Client: The target is a bacterial restriction system protein Mrr-like N-terminal domain-containing protein: MSKPDQIEVENVNHPDRRHNVDATKYQAVRKTLLEILPAKSPGLTQKQVQEQIKAKLPDELFPGGAKSGWWAKTVQLDLEAKSIIVRERTTPLRWYRS

The starting antibody Fv, with heavy (HC) and light (LC) chains each numbered sequentially, is: VH: QVQLVQSGAEVKKPGSSVKVSCKASGGTFYNGRISWVRQAPGQGLEWMGSIILVNGVTNYAQKFQGRVTITADESTSTAYMELSSLRSEDTAVYYCARYLPEGPDHWGQGTLVTVSS VL: DIQMTQSPSSVSASVGDRVTITCRASQGIFDFLNWYQQKPGKAPKLLIYASGKLVSGVPSRFSGSGSGTDFTLTISSLQPEDFATYYCQQISFRRTFGQGTKVEIK

Here is the predicted structure of the unmutated complex.
């Protein structure tokens, strides 16, 4: 069995860190994240992102929402490192997409 | 409208340092990214590094790791790029660029840094 | 770092020609690719982001396509103002540029 496709993700808080994740799962989470995030301020809080991602991820890739929180944060940190999404300096913090 | 205005041209000797400034006006300076890109005469664009404004986190091209420092001062809406241990190969136009989620990216006018003995 | 290889290095073309520029990444970058235009003495200008999304105000004769490692910028009918140098840039990890493609008048 060949290895599944992978993508190397970044972390905006630790720009020298990289690791590989499943590309199919990454893509599903990225699609969902970009669908839920507003195109302009005000953005969603981390809690709102976590809740909406869990509700919307395809069950065949994330059975019962398993690991959806880790995946949401993982992809979120990567997209922020790429400036595709940005955080707002609010309390609590919020994120929106470009 | 966002404008990025860079400091003026500089002539430097090998082994010295240069610090180029990039002042933003006409927009917010608390989010987005400031990137520094250089272009040697007759050559292509070379990304040097970036700073993410909201948290001050930097990322540098491997080639420049250890020689480049990028900073930002929110109170003056100014980003800085400092390049140390200059060599003649560092002669280039240095650009700052801002990528904003709300619009197209913006570039400064460029700063010529000439390194000669 | 991820290397970006553009081809051709230059192209000589006439007004009205279709021009195609390619960019290849040394590893997969999904659609995390930008295209820039730079005219002599000027700062670069972003044309396309996310491989194929056109920046507002950029003429529709510009288009981009591709994902993974292979990407294309197309100018469907070259205009006098399009004679410039074009760069791809990956933003998957660090933001490396290709070496550029000069589009010049025949």
């Amino acid at each position: 069995m060949s290895k599944p496709d992978q993508i190397e993700v970044e972390n905006v808080n630790h720009p020298d860190r990289r690791h590989n994740v499943d590309a199919t799962k990454y893509q599903a989470v990225r699609k969902t994240l970009l669908e839920i995030l507003p195109a302009k301020s005000p953005g969603l809080t981390q809690k709102q992102v976590q809740e909406q991602i869990k509700a919307k991820l395809p069950d065949e890739l994330f059975p019962g929402g398993a690991k959806s929180g880790w995946w949401a944060k993982t992809v979120q940190l990567d997209l922020e490192a790429k400036s595709i999404i940005v955080r707002e300096r609010t309390t609590p913090l919020r994120w929106y997409r470009s | 409208q966002v404008q990025l205005v860079q400091s003026g041209a500089e002539v430097k000797k090998p082994g010295s340092s240069v610090k180029v400034s990039c002042k933003a006006s006409g927009g917010t300076f608390y989010n987005g990214r400031i990137s520094w890109v250089r272009q040697a005469p007759g050559q292509g664009l070379e990304w040097m590094g970036s700073i993410i404004l909201v948290n001050g986190v930097t990322n540098y091209a491997q080639k420049f790791q250890g020689r480049v420092t990028i900073t930002a001062d929110e109170s003056t809406s100014t980003a800085y790029m400092e390049l140390s241990s200059l060599r003649s190969e560092d002669t280039a136009v240095y650009y700052c660029a801002r990528y904003l989620p709300e619009g197209p990216d913006h570039w400064g006018q460029g700063t010529l840094v000439t390194v000669s003995s | 770092d991820i290397q970006m290889t553009q081809s051709p290095s230059s192209v000589s073309a006439s007004v009205g020609d279709r021009v195609t520029i390619t960019c290849r990444a040394s590893q997969g970058i999904f659609d995390f690719l930008n295209w820039y235009q730079q005219k002599p003495g000027k700062a670069p200008k972003l044309l396309i982001y996310a491989s194929g999304k056109l920046v507002s105000g950029v003429p529709s004769r510009f288009s981009g396509s591709g994902s993974g490692t292979d990407f294309t910028l197309t100018i469907s009918s070259l205009q006098p103002e399009d004679f410039a140098t074009y760069y791809c840039q990956q933003i998957s990890f660090r933001r490396t540029f290709g070496q550029g493609t000069k589009v010049e008048i025949k």

Consultant: Every structure here is modeled, and every binding outcome is predicted rather than measured.

Client: What do HC Y30W, HC E102G and LC F30I do together?

Consultant: Predicted affinity increases, making this mutant the working design. HC Trp30 rests on target Arg89 as tyrosine did, and HC Gly102 drops a faint contact with target Tyr96. The smaller LC Ile30 keeps target Ile7, Tyr26 and Gln27 but leaves Ala23. Elsewhere, LC Arg95 gains a salt bridge to target Glu10. This mutant alone cannot apportion the credit.

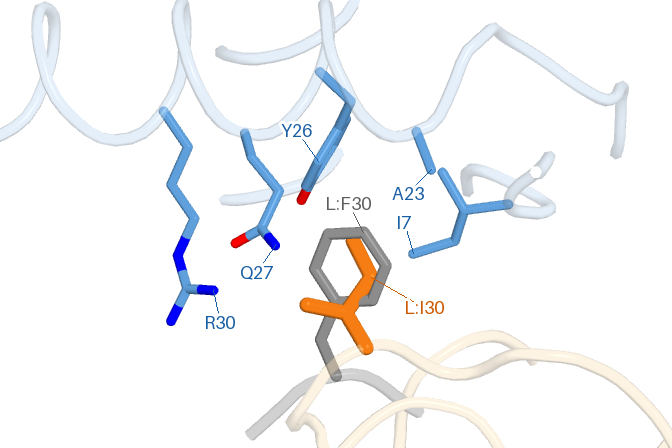
LC F30I near target Ile7, Ala23, Tyr26 and Gln27, with the old side chain gray, the new one orange and target residues blue. In every panel, a dashed line is a polar contact in that particular model; the description keeps to bonds found in a majority of the models.

Client: And LC I29D?

Consultant: Predicted affinity decreases sharply. LC Ile29 has no stable target contact, and the mutant cannot be placed reliably. Perhaps charge at a normally inward-facing position disrupts CDR-L1.

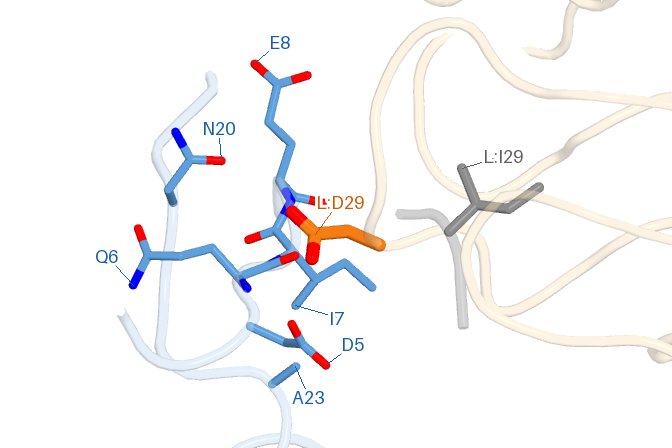
LC I29D overlaid on the earlier pose, near target Gln6, Ile7 and Glu8.

Client: How about HC V54D with LC S92P and R94K?

Consultant: They are expected to hurt badly, and the binding pose becomes uncertain. In the working design, HC Val54 lies against target Arg87 and Arg89, the LC Ser92 backbone hydrogen-bonds to target Lys82, and LC Arg94 pairs with target Asp16. Proline might distort CDR-L3, but any of these swaps could be responsible.

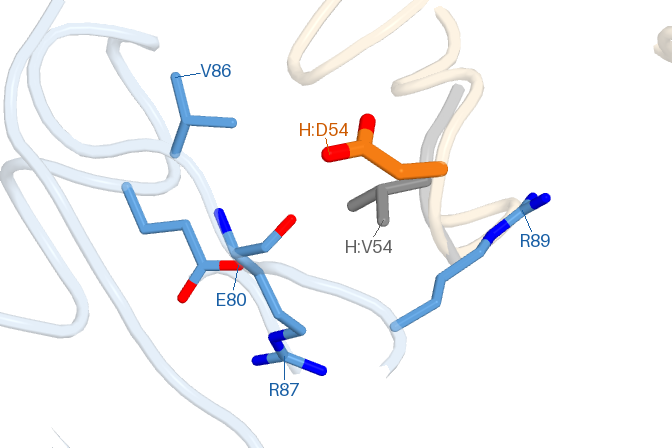
HC V54D overlaid on the earlier pose, near target Glu80, Arg87 and Arg89.

Client: What does HC G32R do?

Consultant: Predicted affinity is essentially unchanged, so glycine stays. It has no lasting target contact, and arginine merely grazes target Val86. The salt bridge from LC Arg94 to target Asp16 disappears without evident cost.

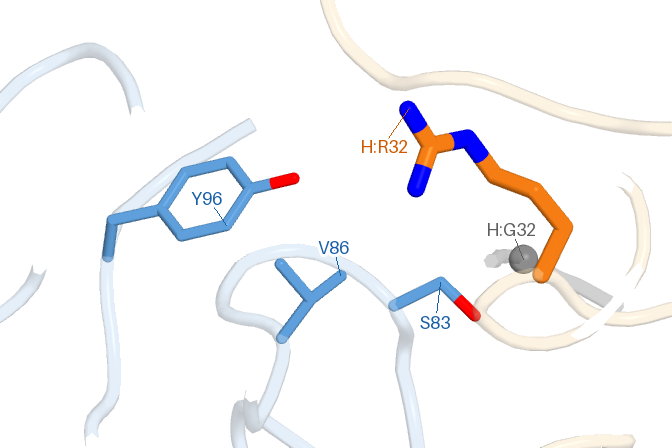
HC G32R beside target Ser83, Val86 and Tyr96.

Client: What about HC V54I?

Consultant: That is expected to help, and it joins the working design. Isoleucine still leans on target Arg89, though valine's backbone hydrogen bond there and its contact with target Arg87 go. The benefit may arise elsewhere: HC Asn55 hydrogen-bonds to the target's Val12 backbone, LC Phe93 reaches target Glu8, and the LC Arg94 backbone bonds to target Glu10.

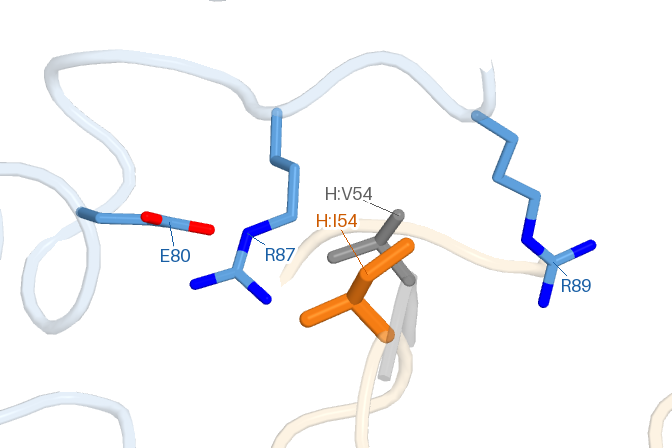
HC V54I with target Glu80, Arg87 and Arg89.

Client: And next door, HC N55K?

Consultant: Predicted affinity decreases, so asparagine stays. Lysine trades the hydrogen bond to the target's Val12 backbone for one to Asn13, and brings its positive charge against target Arg87. Repulsion and the lost bond plausibly outweigh the new contacts.

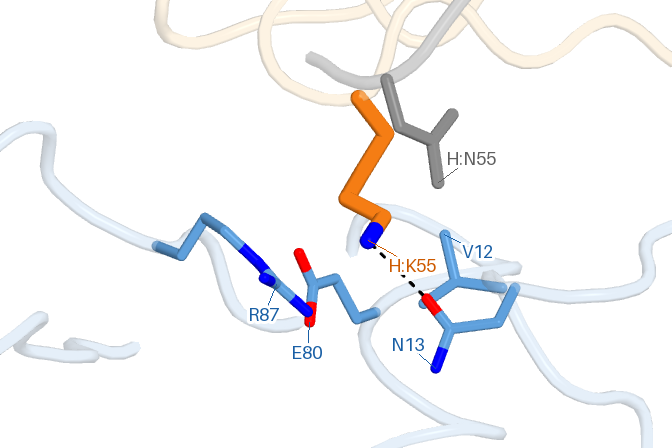
HC N55K among target Val12, Asn13 and Arg87.

Client: Suppose HC I52V comes with LC R94L and R95F?

Consultant: A large decrease in predicted affinity follows. The hydrophobic LC replacements cannot make the arginines' salt bridges to target Asp16 and Glu10, and the shorter HC Val52 keeps target Val12 but loses Pro15. Lost charge pairing is a likely cause, though not an isolated one.

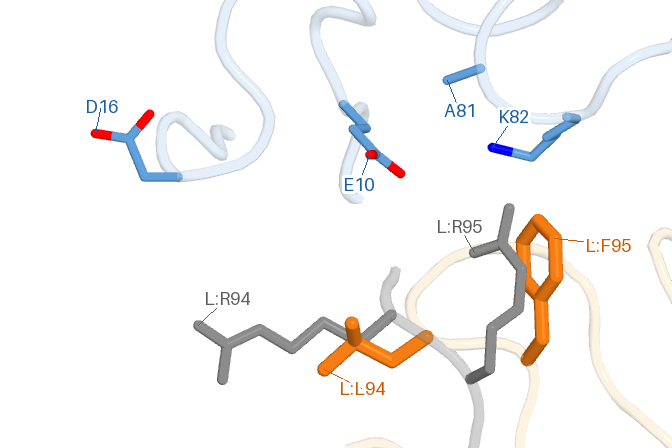
LC R95F and R94L with target Glu10, Asp16, Ala81 and Lys82.

Client: How does LC I91V fare?

Consultant: It is expected to make little difference and is not kept. Either side chain only brushes target Glu10 and Lys82, so the extra methyl group probably contributes little.

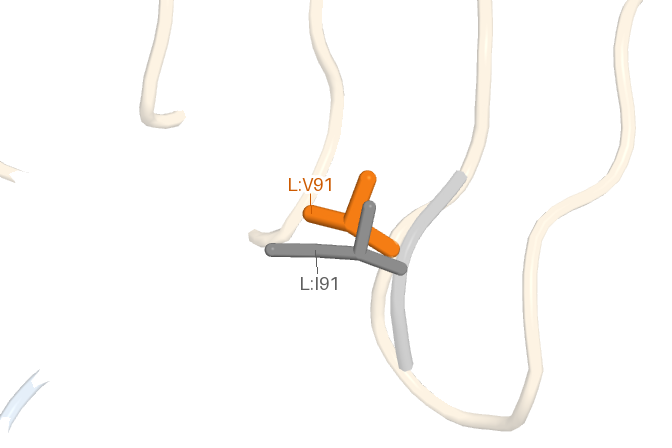
LC I91V, with no target residue near enough to draw.

Client: What of HC I52L and I54W with LC I30N?

Consultant: This mutant is expected to hurt greatly. HC Leu52 loses target Pro15, while HC Trp54 leaves target Arg89 for Arg87 and a hydrogen bond to Glu80. LC Asn30 hydrogen-bonds to target Gln27 but gives up Tyr26. The new polar contacts seem a poor exchange for the lost packing.

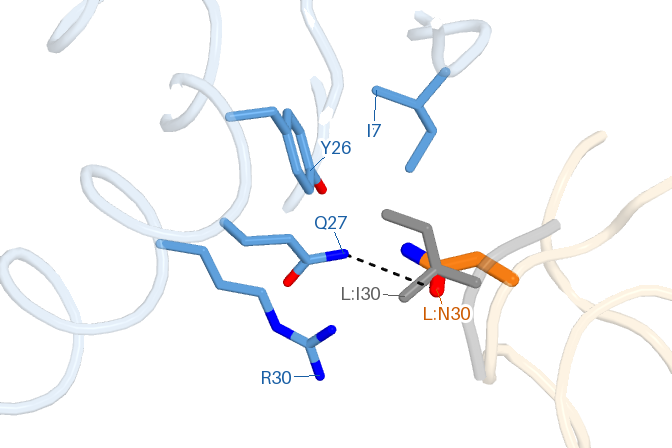
LC I30N beside target Ile7, Tyr26 and Gln27.

Client: And LC Q27H, I91E and F93I?

Consultant: Together they decrease predicted affinity. LC His27 lacks glutamine's hydrogen bond to target Glu8, and LC Glu91 only skims target Lys82. LC Ile93 picks up target Val9 but loses Arg17, which the aromatic ring reached. The salt bridge from LC Arg94 to target Asp16 also goes, leaving several possible causes.

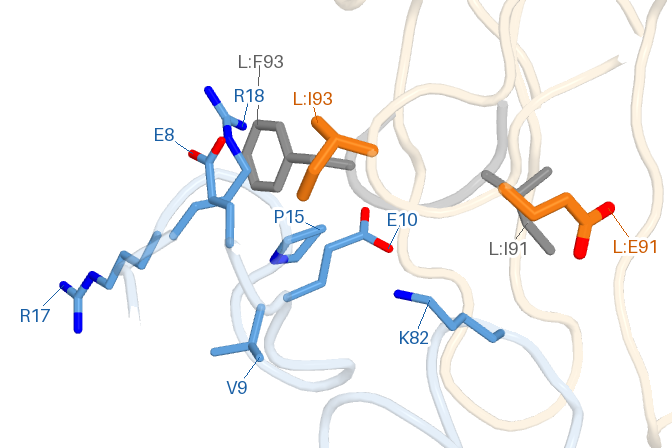
LC F93I and I91E with target Glu8, Val9, Glu10, Arg17, Arg18 and Lys82.

Client: What happens with the reversion LC I30F?

Consultant: It is expected to hurt, so isoleucine remains. Phenylalanine touches target Ala23 in place of Tyr26, and nearby LC Phe32 loses target Ile7. This isolates one swap from the first mutant, and suggests that a compact branched side chain fits better against this target helix.

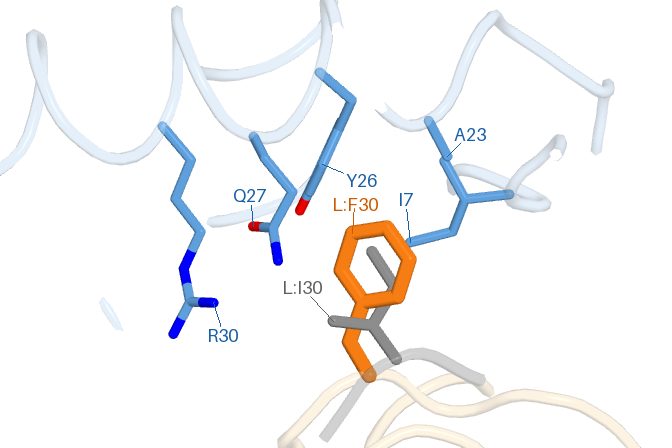
LC I30F near target Ile7, Ala23, Tyr26 and Gln27.

Client: How about HC V57L?

Consultant: Predicted affinity increases, and the working design takes this swap. Leucine keeps valine's contact with target Pro15 and extends to Asn13, so its longer reach probably covers that loop better. HC Trp30 also gains target Val86, although some LC contacts drop away.

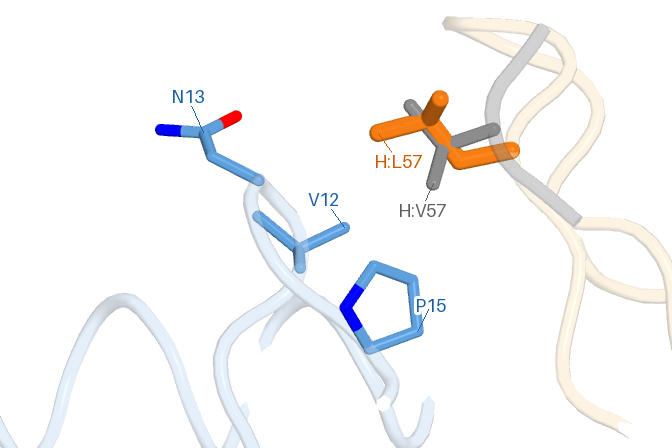
HC V57L beside target Val12, Asn13 and Pro15.

Client: And LC G28L?

Consultant: Predicted affinity holds roughly level, so glycine is retained. Leucine settles against target Asp5, where glycine only grazed target Gln6 and Ile7, but the added contact brings no clear advantage.

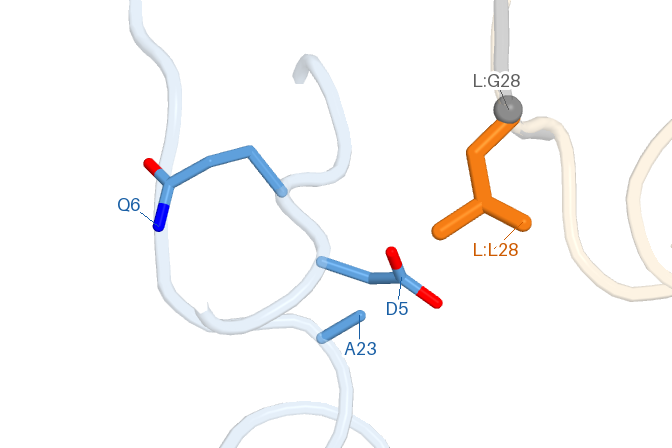
LC G28L with target Asp5, Gln6 and Ala23.

Client: What do HC G32I and Y99S do with LC R95N?

Consultant: They are expected to hurt. Both HC positions make only glancing contact around target Ser83, before and after. Neutral LC Asn95 loses the salt bridge to target Glu10, the most visible explanation, though the HC swaps could also alter loop shape.

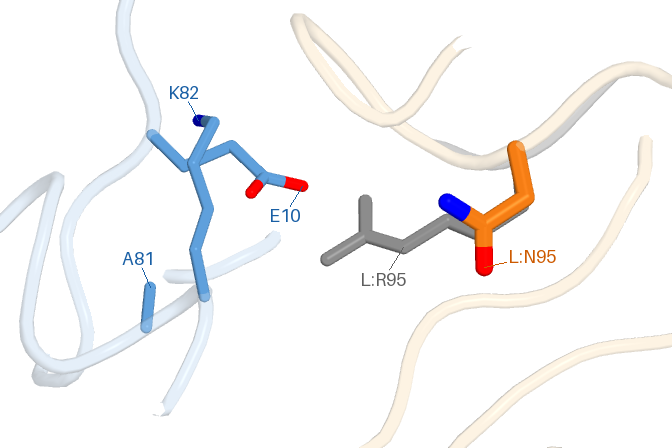
LC R95N near target Glu10, Ala81 and Lys82.

Client: What about LC I29V?

Consultant: No real change in affinity is predicted, and isoleucine stays. Both residues scarcely reach target Ile7. Tolerance of valine, unlike aspartate, fits a hydrophobic role supporting the loop.

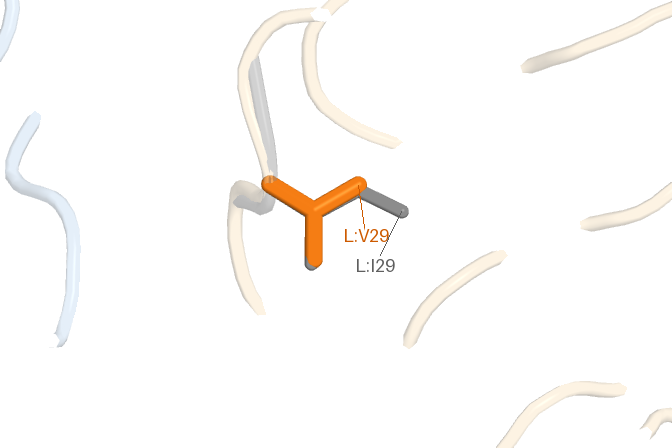
LC I29V, with no target residue within drawing range.

Client: And HC I54W with LC I30M and R95N?

Consultant: Predicted affinity decreases. HC Trp54 exchanges target Arg89 for Val12, Arg87 and a hydrogen bond to Glu80. LC Met30 keeps most of isoleucine's contacts but misses target Ala23. Both LC Asn95 and HC Arg33 are left without salt bridges to target Glu10, which may matter, but the swaps' effects cannot be separated.

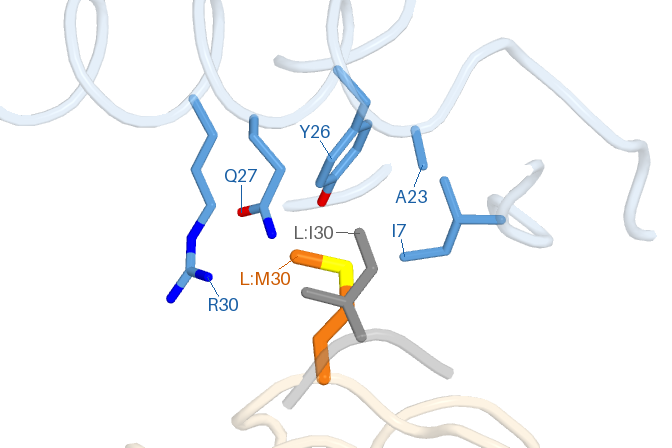
LC I30M among target Ile7, Ala23, Tyr26 and Gln27.

Client: Which design comes out best overall?

Consultant: The one carrying HC Y30W, V54I, V57L and E102G with LC F30I, whose predicted affinity is far above the start's: VH: QVQLVQSGAEVKKPGSSVKVSCKASGGTFWNGRISWVRQAPGQGLEWMGSIILINGLTNYAQKFQGRVTITADESTSTAYMELSSLRSEDTAVYYCARYLPGGPDHWGQGTLVTVSS VL: DIQMTQSPSSVSASVGDRVTITCRASQGIIDFLNWYQQKPGKAPKLLIYASGKLVSGVPSRFSGSGSGTDFTLTISSLQPEDFATYYCQQISFRRTFGQGTKVEIK

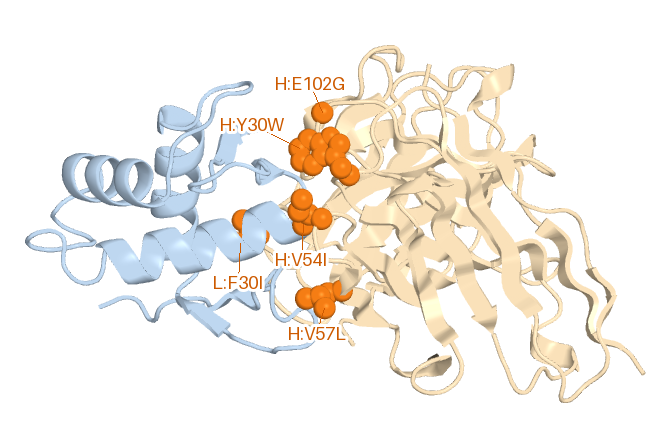
The final complex, with the target pale blue, the binder pale orange and side chains changed from the start as orange spheres.

Client: So what does this target want from a binder?

Consultant: The predictions favor medium-sized, branched hydrophobic side chains at the positions that single swaps support: LC Ile30 against target Ile7 and the Tyr26 helix, HC Ile54 against target Arg89, and HC Leu57 over target Asn13 and Pro15. They also favor neutral HC Asn55, bonding to the target's Val12 backbone.

With less direct support, they favor keeping HC Arg33 and LC Arg95 paired with target Glu10, LC Arg94 near target Asp16, HC Ile52 on target Val12 and Pro15, and aromatic LC Phe93 along target Arg17 and Arg18. Acidic HC Glu74 and LC Asp31 meet target Arg89 and Arg30, though neither is varied.

They disfavor lysine at HC 55, phenylalanine at LC 30 and aspartate at LC 29. Combinations that remove LC Arg95 or put tryptophan at HC 54 are also expected to hurt, while extra bulk alone at HC 32 or LC 28 offers no predicted gain.